# Mutations in a minibinder against acyl carrier protein AcpXL

The target was the acyl carrier protein AcpXL from Alphaproteobacteria.

Target sequence: MAASAAQVSGISLNDVVAEIATALVPFKKSDIEITATTDIARDLNMDSLAVMDLLMELEDKFDVSIPLNMVPEIATVGQLAQTVIDSKKGA

Starting binder sequence: SLSEEEEEEEEKKRVKYILDLMIDAAELLFEDDKIREKVIEFLKEQKELYEKVDEEELEKLMESFSELATKFKKILRKGLEERRRREEEAQ

The two are predicted to dock like this:
Amino acid sequence: MAASAAQVSGISLNDVVAEIATALVPFKKSDIEITATTDIARDLNMDSLAVMDLLMELEDKFDVSIPLNMVPEIATVGQLAQTVIDSKKGA
Amino acid sequence: SLSEEEEEEEEKKRVKYILDLMIDAAELLFEDDKIREKVIEFLKEQKELYEKVDEEELEKLMESFSELATKFKKILRKGLEERRRREEEAQ
């Protein structure tokens, strides 16, 4: 039986992917489905400012801080979502 | 070894990528010509610095680079919040 402290609501990867997909709707080039495998730079119409705006929206929504030095390692929506989760855990 | 040298070359590429991202975002964000010119001039000087240092010096400068990236993110956040506020007022 899990203790009530073990019931502390964490965010799931799927939840973060869904929030990212919602934020990315304005940048869709076509009627593509945005999934965890969607490549942010290749599959979407995002310039450098739009990328920074997305990061800051996620920081606000999930109450995390995403260091800019991690950005070169983030190619897909799934990788971005994982970064949000890792930042929430204090990693 | 070649592995160590390759890792340090990748670090320079990451620094260059992040500085280019900052420059591109600053070009798109700052409407005041004087502020934009000063920010971009500073970032370009940083690019030249990090390109010219050897691998030993790069390692010593990485903490300073992380601090720069953190400060620049705060500047971008302030500018994006200001732009968003102006766009809402123009509605």

All structures and outcomes here are computational predictions, not experimental measurements.

## Trial 1: Arg14 to Leu, Leu28 to Met, Arg77 to Gln

In the binder's first helix, Arg14 touched target Pro72 and formed a salt bridge with Glu73, while Leu28 lay against target Asp47 and Leu49. In its third helix, Arg77 rested on target Met56 and bridged to Glu59 and Asp60. After the three mutations, predicted affinity fell sharply relative to the starting design. No reliable complex emerged. Removing positive charges that faced acidic residues was a plausible cause, but no single mutation could be blamed.

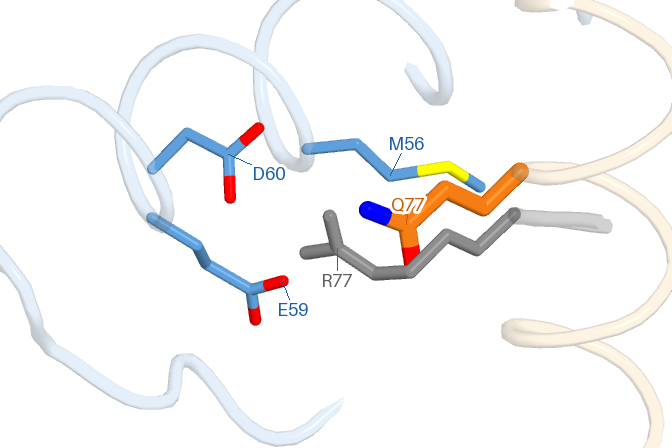
Arg77 to Gln near target Met56, Glu59 and Asp60, with the old side chain gray, the new one orange and target residues blue. These views use one predicted model apiece and draw its polar contacts as dashes; the text goes by what most predictions agree on, which may be fewer bonds.

## Trial 2: Arg77 to Lys

This mutation kept the positive charge facing target Met56, Glu59 and Asp60. It undermined the modelled interaction. Lys77 still reached Met56 and Asp60 but not Glu59, and binder Ala25 and Leu28 loosened their contact with the target. Arginine's broad guanidinium group probably spanned the neighboring carboxylates better than lysine's amine could.

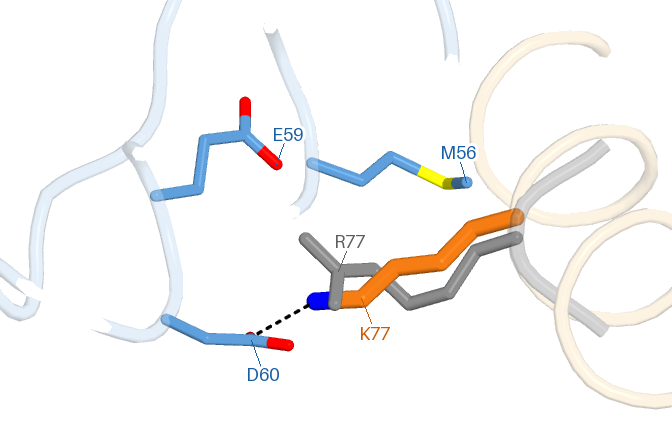
Arg77 to Lys near target Met56, Glu59 and Asp60.

## Trial 3: Leu21 to His, Leu76 to Phe, Arg77 to Met

Binder Leu21 sat against target Ser48 and Met52, Leu76 also met Met52, and Arg77 held its salt bridges. The variant was predicted to bind far more loosely than the starting design, and it could not be placed with confidence. Added polarity or bulk beside Met52 might have been responsible, as might the lost charge at position 77.

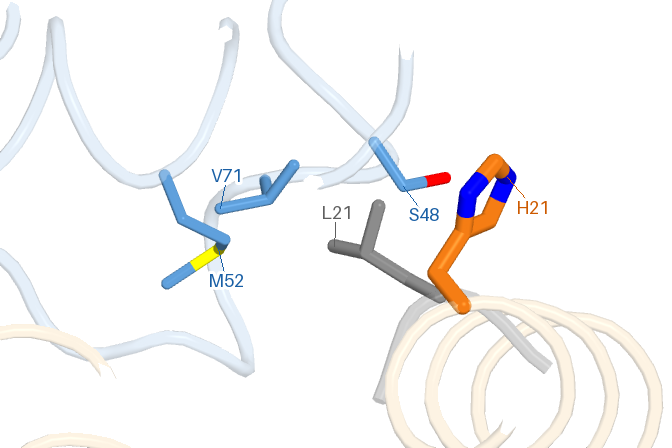
Leu21 to His near target Ser48, Met52 and Val71, with the variant laid onto the earlier design's pose.

## Trial 4: Lys73 to Asn

Binder Lys73, in the third helix, formed a salt bridge with target Glu59, hydrogen-bonded to Ser65 and the Ile66 backbone, and lay along Leu68. With asparagine in its place, computed binding was much weaker, and the binder found no dependable position. A short, neutral side chain presumably could neither reach the target's loop nor balance Glu59.

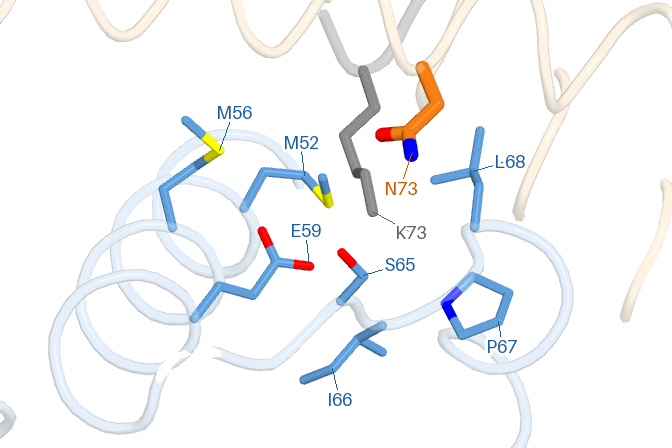
Lys73 to Asn near target Glu59, Ser65, Ile66 and Leu68.

## Trial 5: Ser1 to His

Ser1, at the binder's amino terminus, made no lasting contact with the target. The mutation left predicted binding essentially unchanged and was not kept. His1 was equally uninvolved, although binder Leu80 drifted from target Met56, and binder Glu81 from target Asp60.

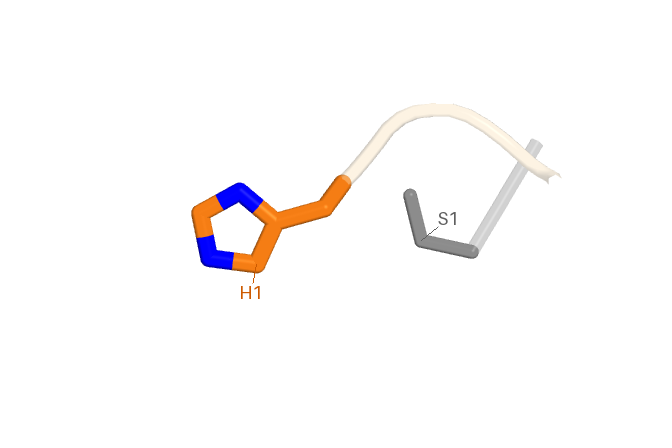
Ser1 to His, with the old binder laid onto the new pose and no target residue close enough to draw.

## Trial 6: Thr70 to Glu

Binder Thr70, in the third helix, had no consistent partner on the target. With this mutation, predicted affinity increased over the starting design, and the variant became the best design so far. Glu70 only grazed target Pro67 and Leu68, while binder Leu80 lost touch with Met56. These contacts did not explain the gain, though glutamate favors helices more than threonine does and may have steadied this one.

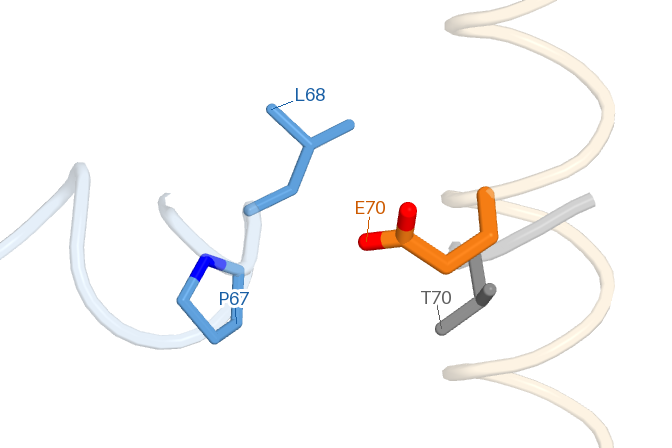
Thr70 to Glu near target Pro67 and Leu68.

## Trial 7: Leu28 to Lys, Leu29 to Gly, Ala69 to Gln

Binder Leu28 and Leu29 both covered target Leu49, with Leu28 also touching Asp47, and binder Ala69 met target Leu68. The mutations undermined the predicted interaction and were dropped. Lys28 formed a salt bridge with Asp47, and Gln69 hydrogen-bonded to the Leu68 backbone, but Gly29 scarcely reached Leu49. Lost nonpolar cover, or glycine's tendency to loosen a helix, may have outweighed the new polar contacts.

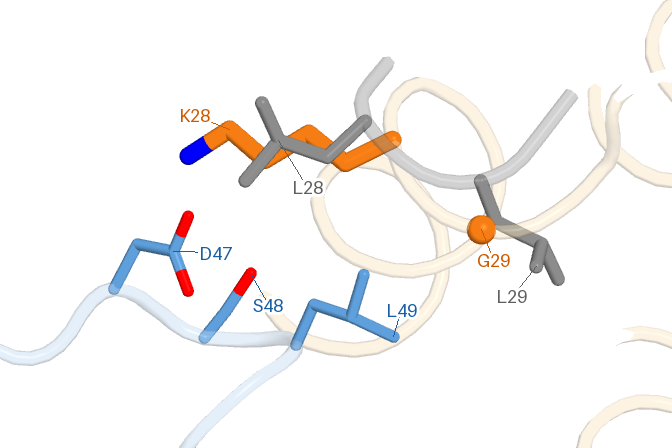
Leu28 to Lys and Leu29 to Gly near target Asp47, Ser48 and Leu49.

## Trial 8: Arg14 to Ile, Ile18 to Val, Ala69 to Gln

Binder Arg14 engaged target Pro72 and Glu73, Ile18 lay against target Leu68, Asn69 and Pro72, and Ala69 touched Leu68. This variant was predicted to bind more tightly than the best design so far and replaced it, so all three mutations were carried forward with Glu70.

Ile14 met target Asn69, and Val18 kept only Leu68. Gln69 lay against Leu68 and hydrogen-bonded to its backbone and to target Asn69. Elsewhere, binder Tyr17 reached target Val71, and Glu70 gained a hydrogen bond to target Ser65 while nearing the like-charged Glu59. A closer fit around Leu68 and Asn69 could explain the gain, but no mutation was isolated. The salt bridge to Glu73 was evidently dispensable here.

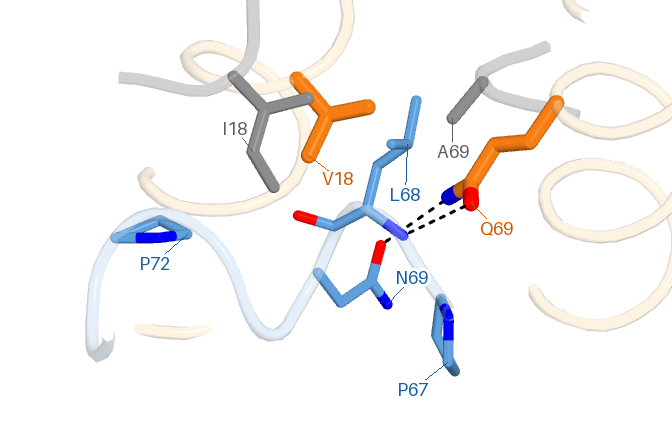
Ile18 to Val and Ala69 to Gln near target Pro67, Leu68, Asn69 and Pro72.

## Trial 9: Leu28 to Lys, Glu81 to Ala, Glu89 to Ala

Binder Leu28 touched target Asp47 and Leu49, whereas the two glutamates, late in the third helix, had no regular target contacts. With these mutations in place, modelled binding was weaker than for the best design so far. Lys28 kept leucine's neighbors but formed no salt bridge, and neither alanine reached the target. Lysine may have been a poorer partner for Leu49, though effects of the alanines could not be excluded.

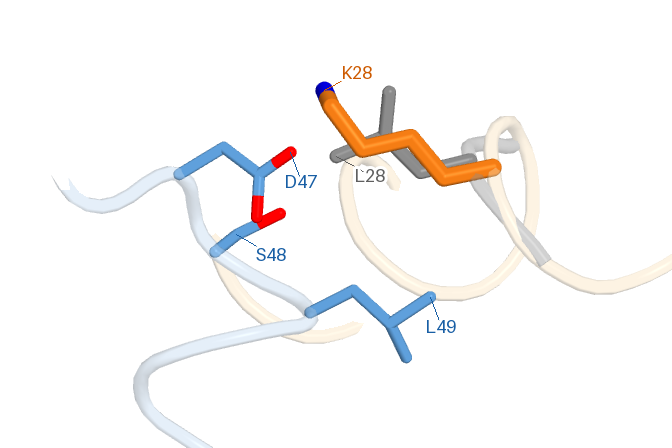
Leu28 to Lys near target Asp47, Ser48 and Leu49.

## Trial 10: Met22 to Trp

Binder Met22, in the first helix, rested against target Leu68. The mutation greatly weakened predicted binding. Trp22 touched Met52 as well as Leu68, but binder Gln69 lost its hydrogen bond to target Asn69. The rigid indole probably crowded a space that flexible methionine had fitted, despite the wider contact.

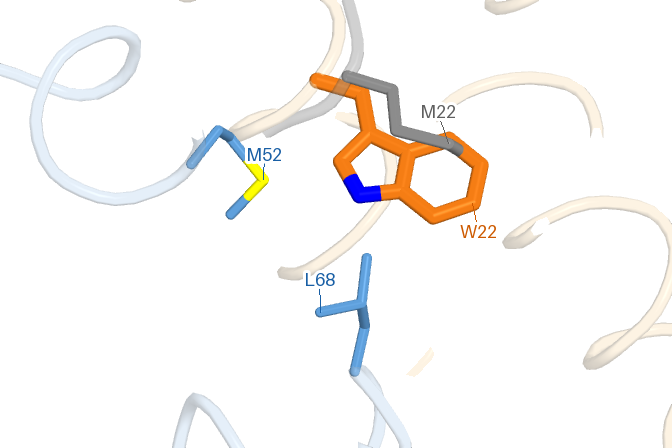
Met22 to Trp near target Met52 and Leu68.

## Trial 11: Leu2 to Met, Tyr17 to Phe, Ile75 to Ala

Of these binder residues, only Tyr17 steadily touched the target, at Val71 and Pro72. Computed affinity decreased relative to the best design so far. Phe17 kept the same partners, and Met2 and Ala75 stayed clear of the target, but binder Val18 and Met22 lost contact with target Leu68. Shrinking Ile75 might have shifted the binder's helices, although the cause remained unresolved.

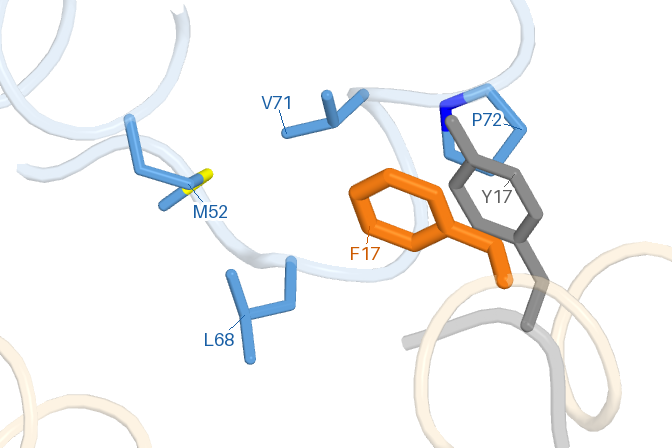
Tyr17 to Phe near target Met52, Leu68, Val71 and Pro72.

## Trial 12: Tyr17 to Arg, Gln69 to Arg, Leu80 to His

Binder Tyr17 covered target Val71 and Pro72, Gln69 hydrogen-bonded to target Leu68 and Asn69, and Leu80 lay against target Leu49 and Asp53. The mutations severely undermined the predicted interaction. Arg17 hydrogen-bonded to the Pro72 backbone but left Val71, and Arg69 merely touched target Asn69. His80 hydrogen-bonded to Asp53 and met Met56 and Glu57, abandoning Leu49. The new polar contacts apparently could not replace the lost nonpolar fit and glutamine's hydrogen bonds.

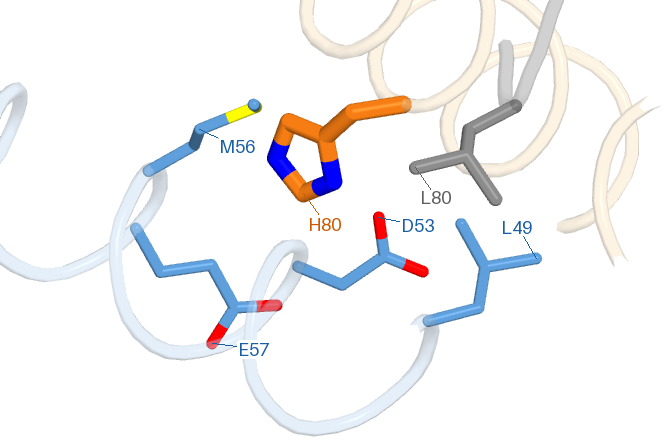
Leu80 to His near target Leu49, Asp53, Met56 and Glu57.

## Trial 13: Val18 to Leu, Leu28 to Arg, Leu29 to Phe

Binder Val18 touched target Leu68, Leu28 met Asp47 and Leu49, and Leu29 also met Leu49. The variant was expected to bind far more loosely than the best design so far, and it yielded no trustworthy complex. Every replacement was larger, so crowding was possible, as was a poor match between arginine and Leu49.

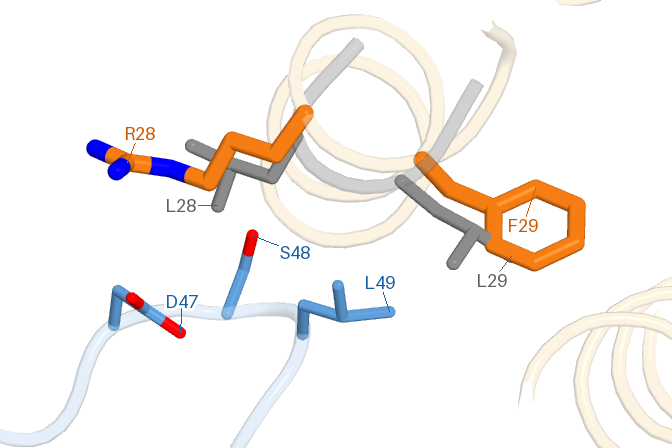
Leu28 to Arg and Leu29 to Phe near target Asp47, Ser48 and Leu49.

## Trial 14: Leu28 to Ile, Phe72 to Met, Arg83 to Ile

Binder Leu28 spanned target Asp47 and Leu49, Phe72 lay against Met52, and Arg83 just brushed Leu49. With the three mutations, predicted binding was much weaker. Ile28 retained only Leu49, while Met72 and Ile83 made no lasting contact. Binder Leu76 also came away from target Met52 and Met56, suggesting that the nonpolar center of the interface had loosened.

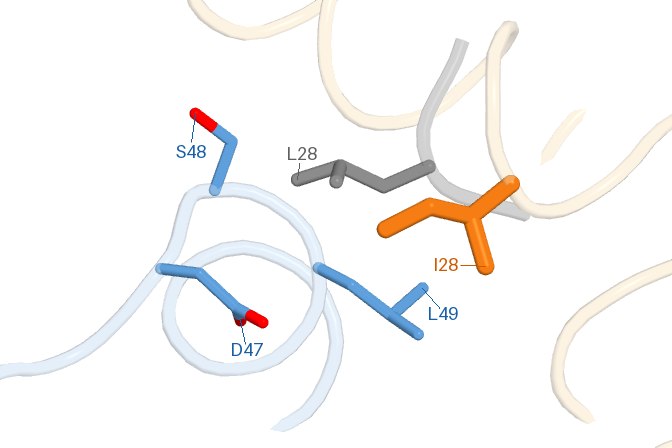
Leu28 to Ile near target Asp47, Ser48 and Leu49.

## Trial 15: Phe65 to Met

Binder Phe65, in the third helix, made only glancing contact with target Asn69. The mutation weakened modelled binding. Met65 had no steady target contact, but so small a loss hardly explained the result. The ring may have supported the binder's own fold.

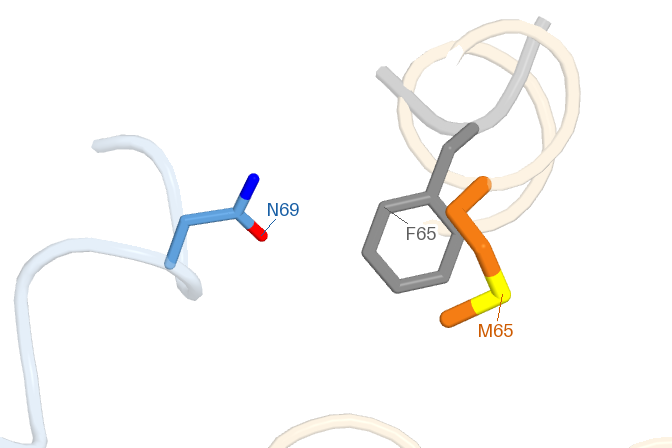
Phe65 to Met near target Asn69.

## Trial 16: Met22 to Phe, Leu28 to Tyr, Leu80 to Tyr

Binder Met22 touched target Leu68, while Leu28 and Leu80 flanked target Leu49 and met Asp47 and Asp53, respectively. Predicted affinity dropped steeply relative to the best design so far, and no credible arrangement of the complex was found. The aromatic rings may have been too bulky, consistent with tryptophan's effect at position 22.

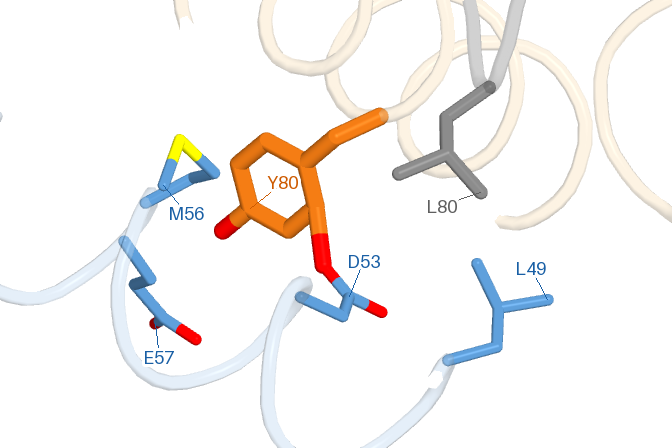
Leu80 to Tyr near target Leu49, Asp53, Met56 and Glu57.

## The resulting design

The best design overall came from trial 8 and carried Arg14 to Ile, Ile18 to Val, Ala69 to Gln and Thr70 to Glu. It was predicted to bind far better than the starting design, with a confidently modelled interface.

Final binder sequence: SLSEEEEEEEEKKIVKYVLDLMIDAAELLFEDDKIREKVIEFLKEQKELYEKVDEEELEKLMESFSELQEKFKKILRKGLEERRRREEEAQ

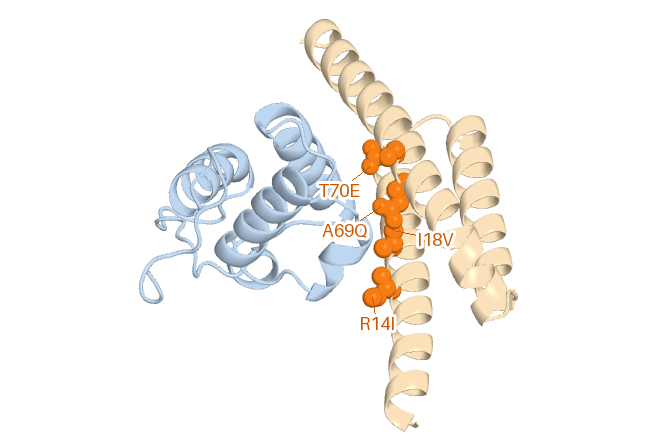
The final complex, with the target pale blue, the binder pale orange and side chains that differ from the start as orange spheres.

## What the predictions favor

The predictions favored a close nonpolar fit over target Leu49, Met52, Met56 and Leu68. The binder supplied it through leucines at 21, 28, 29, 76 and 80, together with Val18, Met22, Ala25 and Phe72, while Tyr17 covered target Val71 and Pro72. Every variant that replaced Leu28 fared worse, though each carried other mutations too.

The target's acidic residues called for long, positive side chains. Single mutations supported binder Lys73 facing Glu59 and the adjoining loop, and Arg77 spanning Glu59 and Asp60. Binder Arg84 paired with target Asp53 but was never varied. Near target Ser65 to Asn69, the predictions favored binder Glu70 and, as a group, Ile14, Val18 and Gln69.

They argued against bulky aromatics at position 22, shortening and neutralizing Lys73, lysine in place of Arg77, and methionine in place of Phe65. Less directly, they discouraged giving up nonpolar contact with target Leu49 for a new salt bridge or hydrogen bond.